Side-chain swaps in a minibinder against holo-[acyl-carrier-protein] synthase

The target is holo-[acyl-carrier-protein] synthase from Eubacteriales.

Target sequence: MLYGIGTDILNIHQIESSVSDRQDPFVRKIYTPAEIELIESRPIPLYSYATRFAGKEAVFKALNLNGNAIRLNEIEILENENGQPQVTLHGKAEQFAKEKEITSVMISLSYDTDYAVAYAAAECAAF

Starting binder sequence: DEELRRIREALMAAKTLEELLSVVDALEDYTERSDEYIFAVQLLNIVREFIEDGEFYYAKSHLKAIWGRVKDKSQ

Predicted starting complex, target first:
């Protein structure tokens, strides 16, 4: 059963300064080490940072998460074997998903020169 | 938006961690009325951590970026 959907559009230039310094602790508070490794392997890491930033907000909206209870790096967006984005929830985000019987979170990411967009859908057990 | 402009002015003028914390509080209160509140709170909590750690430059820099996002989403 569809639990929720979320979308976000991000002006990539809004986060450029925040993600341009790899030594900046801000990046590690938002992205997991595995995400940073994956993103930095890309020819233009900024686009991968931006699409995942939008992706975390899209997932946040799709799950209707409580902003005071979770951290953004609890929403991890890596890739499956086919290179498609794959969401993994950790910590309190994971606990919330289990309590609501969320069975999957699916995501799609896209970008153009100036904008990143993300869509997320969360499914739950049928009632 | 007059309140968002006032918040920006306070942000640019802030010289102390306490002044930055006041800006964080004001921006959080501003976003309570928007669909962006839940996500904005996440980012603002990261800035609160920088303030707790005494990291004035990082706190102010990221707070500017968050203000810009809130402004863009309020249009």
């Amino acid at each position: 059963m569809l639990y929720g959907i979320g979308t976000d559009i991000l002006n990539i230039h809004q986060i450029e300064s925040s993600v341009s310094d790899r030594q900046d602790p801000f990046v590690r508070k938002i992205y997991t080490p595995a995400e940073i490794e994956l993103i930095e392997s890309r020819p233009i890491p900024l686009y991968s940072y931006a699409t995942r930033f939008a992706g975390k907000e899209a997932v946040f909206k799709a799950l209707n998460l409580n902003g005071n209870a979770i951290r953004l790096n609890e929403i991890e967006i890596l890739e499956n074997e086919n290179g498609q984005p794959q969401v993994t929830l950790h910590g309190k985000a994971e606990q919330f998903a289990k309590e609501k019987e969320i069975t999957s979170v699916m995501i799609s990411l896209s970008y153009d020169t100036d904008y990143a967009v993300a869509y997320a859908a969360a499914e739950c057990a049928a009632f | 938006d007059e309140e968002l402009r006032r918040i920006r002015e306070a942000l640019m003028a802030a010289k102390t961690l306490e002044e930055l914390l006041s800006v964080v509080d004001a921006l959080e209160d501003y976003t309570e009325r928007s669909d962006e509140y839940i996500f904005a709170v996440q980012l603002l909590n990261i800035v609160r951590e920088f303030i707790e750690d005494g990291e004035f430059y990082y706190a102010k820099s990221h707070l500017k970026a968050i203000w810009g996002r809130v402004k863009d989403k309020s249009q």

None of these binders has been made or tested, and all structures and binding effects are computed predictions.

How would you describe the impact of the binder swaps L43H and D72L on binding? Strongly negative, by prediction. In the starting design, which serves as the parent sequence, L43 rests against the target's F53 and D72 hydrogen-bonds to the target's Q14. The variant cannot be placed reliably on the target. A polar histidine may suit the aromatic surface poorly, and leucine's side chain cannot hydrogen-bond, but neither swap can be singled out.

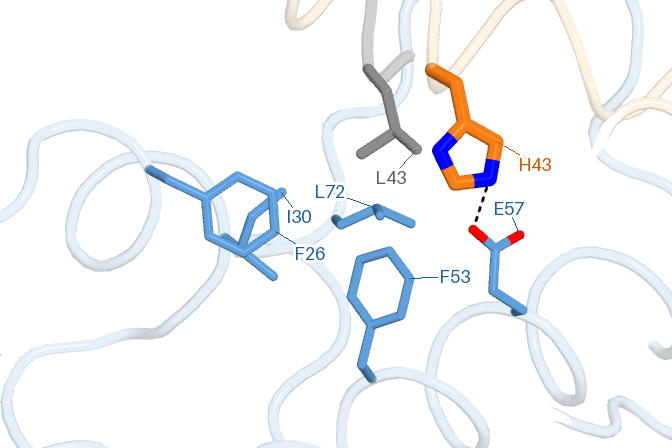
L43H near target F26, I30, F53, E57 and L72, with the old side chain gray, the new one orange and target residues blue. These views use one predicted model apiece and draw its polar contacts as dashes; the text follows the consensus of the predictions, so the two can differ.

Does binding survive F39L with K73R intact? No, it is predicted to weaken. Binder F39 lies against target F53, E57 and L72, whereas leucine, in a shifted pose, meets Q14, I15 and F53. Binder K73 forms a salt bridge with target D8 and a hydrogen bond to the I9 backbone, while arginine only grazes Q14. Binder Q42 and D72 also lose their partners, suggesting a disturbance across the interface.

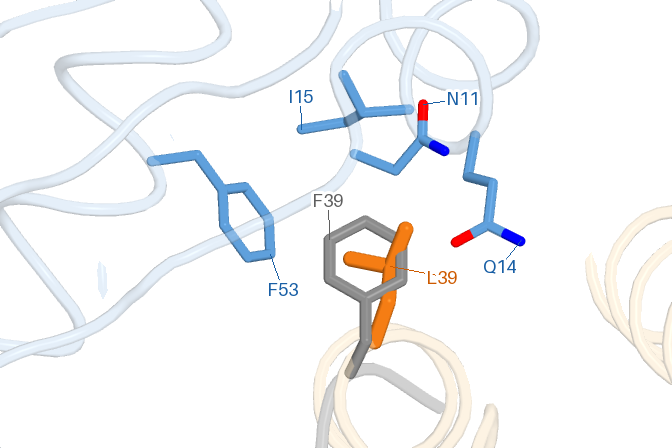
F39L near target N11, Q14, I15 and F53, with the old binder laid onto the new pose.

Do H62F and D72T reduce how well the binder holds onto the target? Yes, the modelled hold is reduced. Binder H62, on helix 4, hydrogen-bonds to target S18 and D24 while leaning on S18 and F26. Phenylalanine offers a ring to target F26 and I30 but cannot make those bonds. Threonine at binder position 72 loses target Q14, so missing polar contacts plausibly explain the decline.

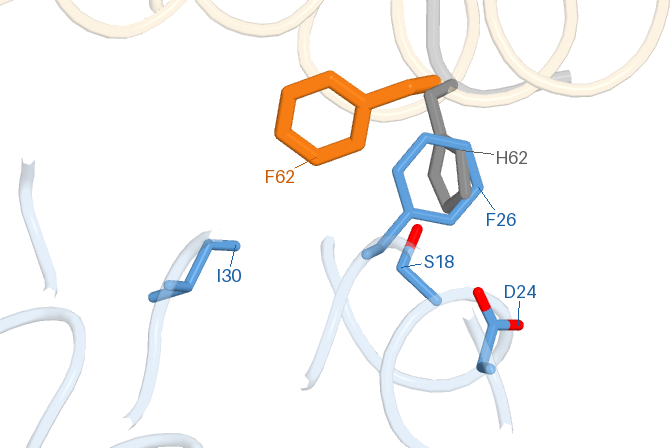
H62F beside target S18, D24, F26 and I30.

What is the expected affinity change for the N45S variant? None to speak of. Neither asparagine nor serine at this helix 3 position keeps a lasting contact with the target, so there is probably little to gain or lose. The swap is not carried forward.

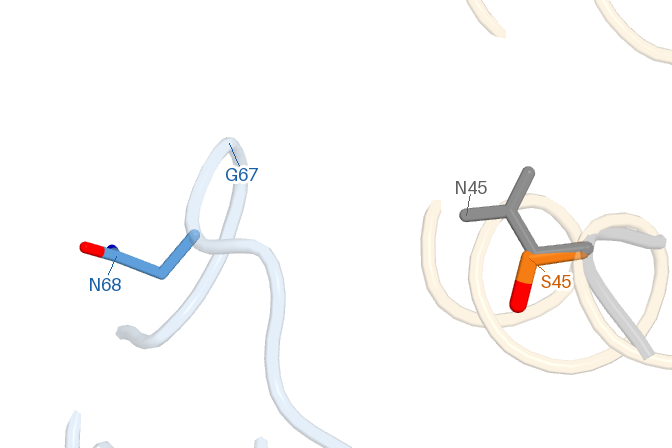
N45S with target G67 and N68.

What impact do V41S and H62S have on binding? A negative one, the prediction says. Binder position 41 has no stable partner as either valine or serine. At position 62, serine still touches target F26 but lacks histidine's hydrogen bonds to S18 and D24. It is polar but perhaps too short, although replacing valine could also contribute.

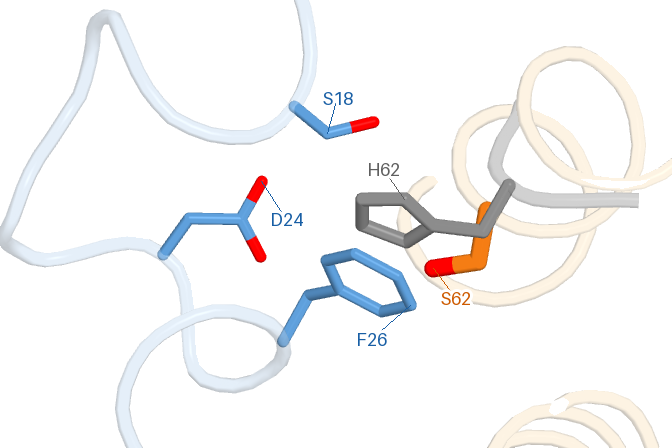
H62S beside target S18, D24 and F26.

Does binding come through H62N and D72P intact? No, it is predicted to weaken sharply, and no dependable bound structure emerges. The swaps replace the binder side chains that hydrogen-bond to target S18, D24 and Q14. Proline also lacks the backbone hydrogen that a helix relies on, so it may distort the end of helix 4.

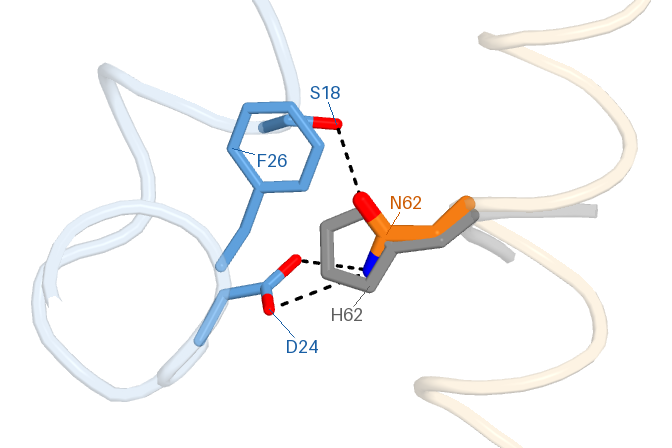
H62N with target S18, D24 and F26.

Do F50L and R69E loosen the binder's hold? Yes, the computed hold is looser. Binder F50 covers target P25, F26 and K29, while the smaller leucine reaches only P25. Binder R69 forms salt bridges with target D8 and E57; glutamate gives these up and hydrogen-bonds to Q14. Thinner packing and a negative charge near acidic residues are both plausible costs.

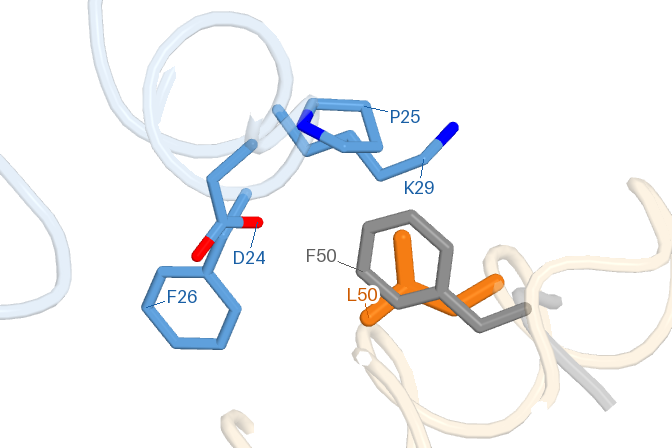
F50L beside target D24, P25, F26 and K29.

What affinity change is expected for L43F with K73R? A decrease. Phenylalanine at binder position 43 keeps target F53 and adds F26, I30 and L72, but extra contact may mean crowding. Arginine at 73 pairs with target D8 and E57, yet loses the I9 backbone bond and approaches the target's positively charged K61. Either swap could be responsible.

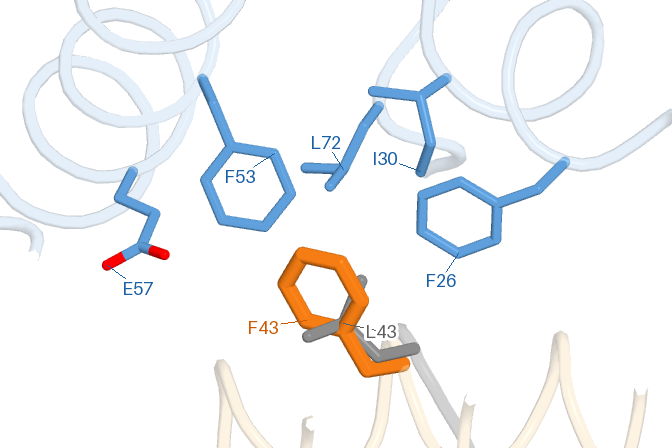
L43F among target F26, I30, F53, E57 and L72.

How would you describe the effect of E36D and D72V? Strongly negative, according to the prediction. At binder position 36, aspartate keeps the salt bridge to target K61 and no longer sits near the like charges of D8 and E57, which looks harmless. Valine at 72 trades the hydrogen bond to target Q14 for a glancing touch. That loss may matter, but the contacts do not fully explain so large a drop.

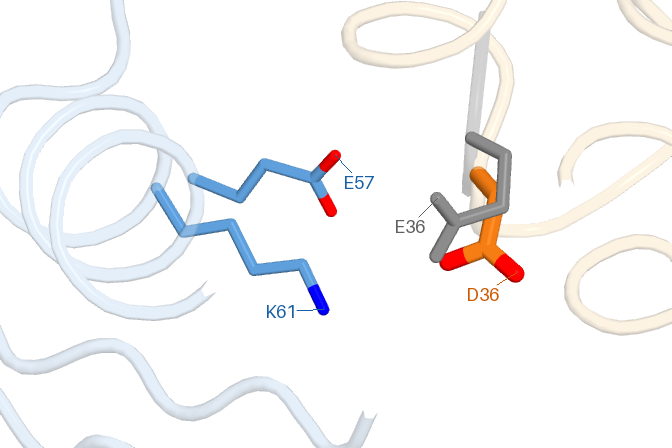
E36D beside target E57 and K61.

Does binding withstand Q42W and I46D? No, predicted binding falls steeply, and the variant has no trustworthy placement. On the parent's helix 3, Q42 lies against target F60, and I46 nestles among target F26, K29 and I30. Burying aspartate in that largely nonpolar patch is probably costly, and tryptophan may be too bulky at 42.

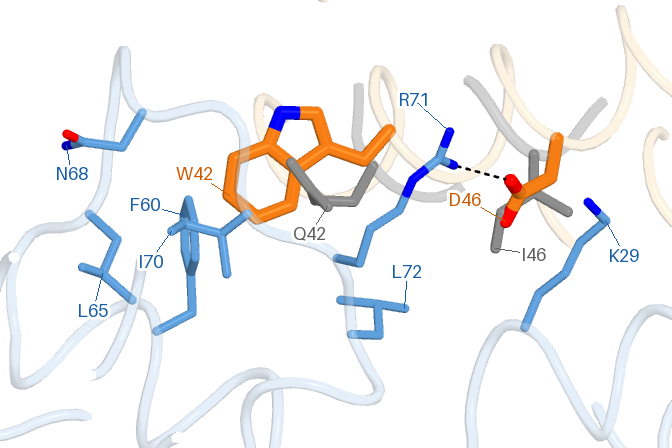
Q42W and I46D with target residues including K29, F60, R71 and L72.

Do F50W and R69L reduce the binder's grip? Yes, the modelled grip is reduced. Tryptophan at binder position 50 keeps target P25 and F26 but loses K29, and binder I46 parts from target F26. Leucine at 69 exchanges arginine's salt bridges for packing against target L10, Q14, I15 and F53. This round alone cannot separate the effects of the swaps.

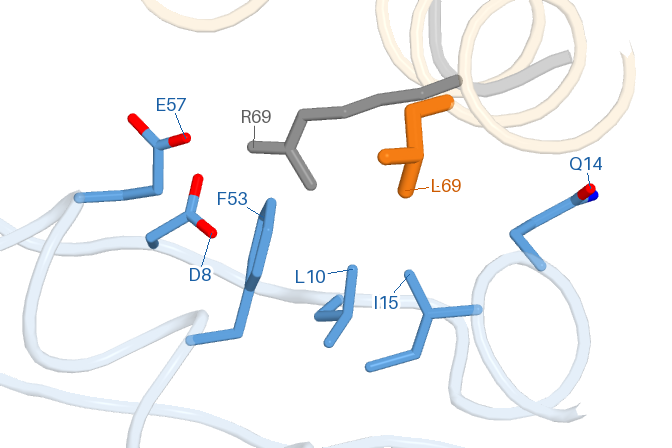
R69L among target D8, L10, Q14, I15, F53 and E57.

What is the expected affinity change for D72W? A large decrease. Tryptophan loses aspartate's hydrogen bond to target Q14 and finds no steady partner, while neighbouring binder K73 lets go of target D8 and I9. Because this swap comes alone, it suggests that aspartate helps seat the end of helix 4, consistent with every earlier round that replaces it.

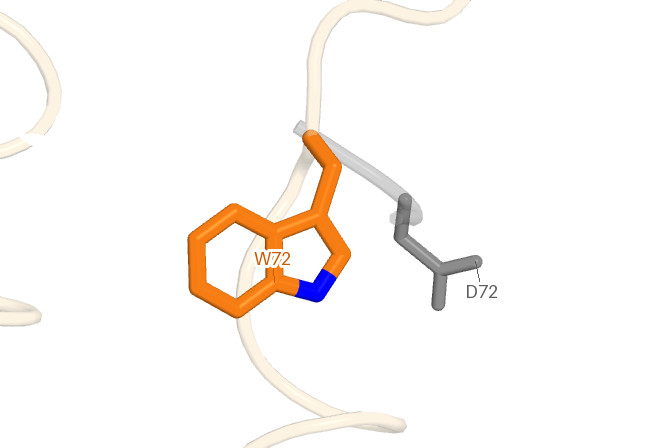
D72W with the old binder laid onto the new pose and no target residue near enough to draw.

What effect do Y58N and A65H have on binding? A negative one is predicted. Binder Y58 rests on target D24 and P25, which the shorter asparagine does not engage. At binder position 65, alanine only brushes target Q14 and S18, whereas histidine hydrogen-bonds to the Q14 backbone. The new bond may not repay the lost packing, or histidine may bring its own strain. The starting design remains the parent sequence.

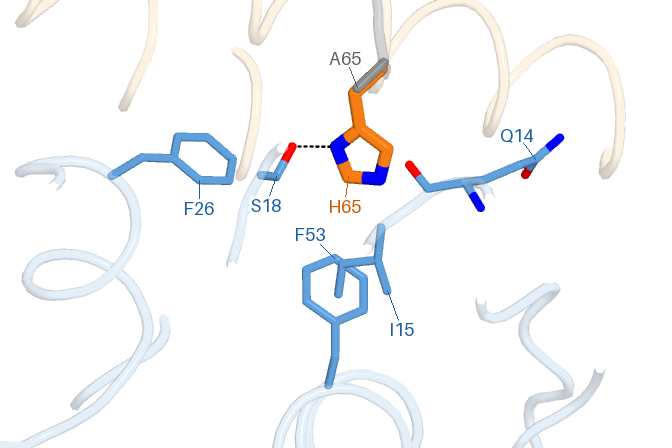
A65H near target Q14, I15, S18, F26 and F53.

Does binding survive R69L alone? Yes, and it is predicted to improve greatly, making this variant the parent sequence. Binder position 69 gives up salt bridges to target D8 and E57 and settles against Q14, I15 and F53. Charged groups must shed water to pair, so covering this mostly nonpolar patch probably pays better. The result also points to F50W as the liability when the two swaps are combined.

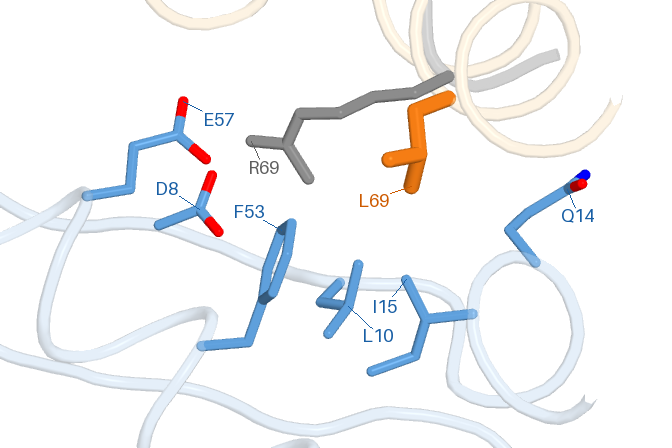
R69L with target D8, L10, Q14, I15, F53 and E57.

Do H62T and K73Y weaken the hold of this parent sequence? Yes, the predicted hold is far weaker. Threonine at binder position 62 retains target F26 but loses the bonds to S18 and D24, as serine does. Tyrosine at 73 hydrogen-bonds to target E57 in place of lysine's links to D8 and I9. Binder Y37 also loses its contact with target E57, so the damage may have several sources.

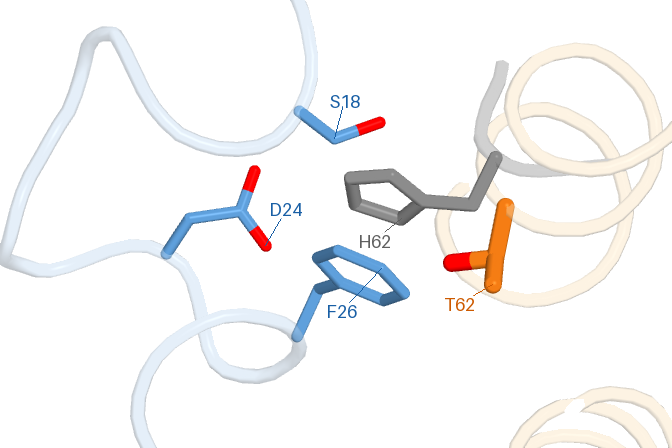
H62T beside target S18, D24 and F26.

What affinity change is expected from I38V with Y58M? Hardly any, and the parent sequence stays. Valine at binder position 38 touches target N66 just as isoleucine does. Methionine at 58 loses target D24 but keeps P25. Set beside the asparagine variant, this hints that covering the proline is the useful job at 58.

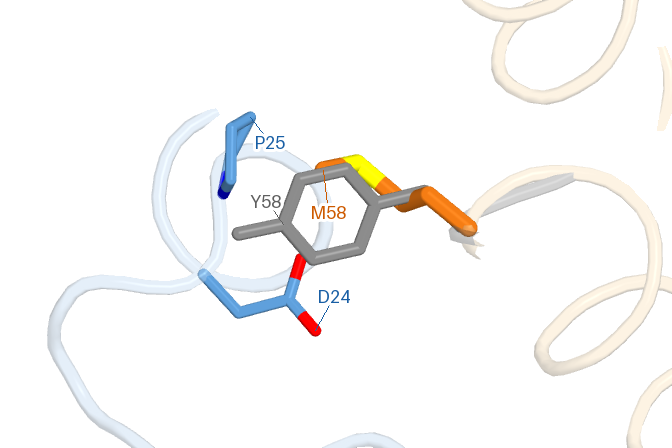
Y58M beside target D24 and P25.

How would you describe the impact of I38E and N45Q? Positive, by prediction, and both swaps enter the parent sequence. Glutamate at binder position 38 keeps target N66, adds packing against F60 and hydrogen-bonds to the backbone of G67, something isoleucine's side chain cannot do. Binder E36 and K73 gain salt bridges to target K61 and E57 respectively, though some other contacts lapse. Binder Q45 stays free of the target, making I38E the likelier contributor, but no variant isolates it.

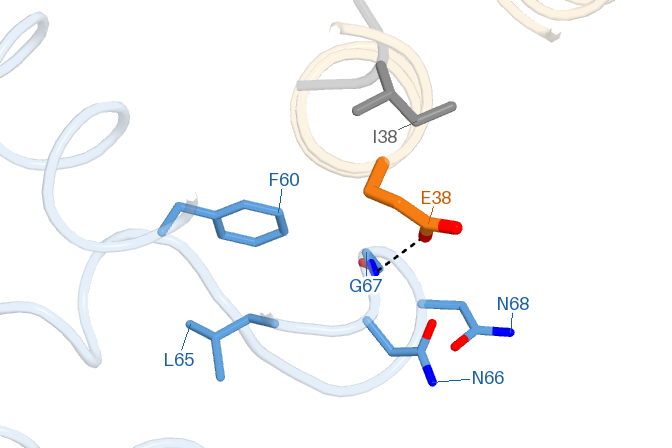
I38E near target F60, L65, N66, G67 and N68.

Does binding survive Q42A and S61K intact? Yes, and the computed binding improves, so both are kept. Alanine at binder position 42 retains target F60 and L72 and adds G67, while binder V41 now meets target G67 and N68, as if the smaller side chain lets the loop come closer. At binder position 61, where serine has no lasting partner, lysine forms a salt bridge with target D24, lies against S17 and hydrogen-bonds to its backbone. Either swap or both may supply the gain.

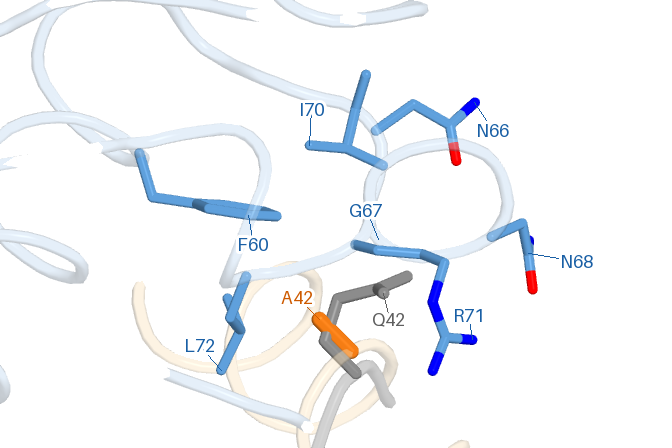
Q42A with target residues including F60, G67, N68 and L72.

The best design overall carries I38E, Q42A, N45Q, S61K and R69L, and is predicted to bind far better than the start, with a confidently modelled interface.

Final binder sequence: DEELRRIREALMAAKTLEELLSVVDALEDYTERSDEYEFAVALLQIVREFIEDGEFYYAKKHLKAIWGLVKDKSQ

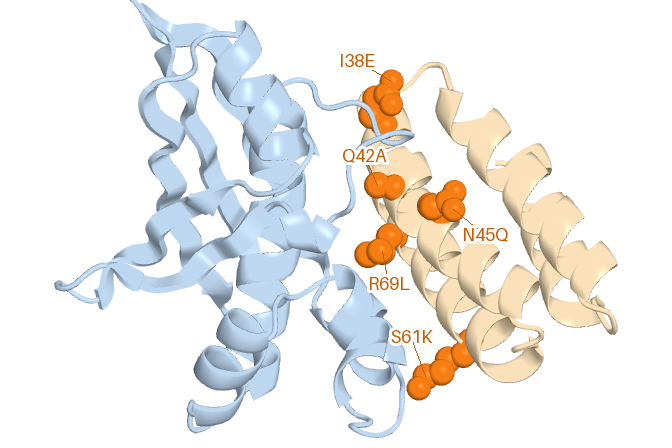
The whole final complex, with the target pale blue, the binder pale orange and side chains that differ from the start as orange spheres.

Against this target, the predictions favor a nonpolar core presented by binder helices 3 and 4. Binder F39 and L43 cover target F53 and L72, while binder I46 and F50 cover the patch around target F26 and K29. Leucine at binder position 69, facing target I15 and F53, gives the clearest single gain. Position 58 appears to accept either tyrosine or methionine against target P25.

Around that core, the predictions favor well-placed polar groups: binder H62 for target S18 and D24, binder D72 for target Q14, and binder K73 for target D8. Binder E49, never varied, pairs with target K29 and R71. Paired swaps also support glutamate at 38 and alanine at 42 beside the target's G67 loop, and lysine at 61 facing target D24.

The predictions argue against tryptophan at binder position 50 or 72 and, less directly, against replacing H62 or K73, shrinking F39 or F50, putting a ring at 43, or placing a charge at 46. They favor side chains whose size and polarity match the local surface, since added contacts alone do not ensure a better design.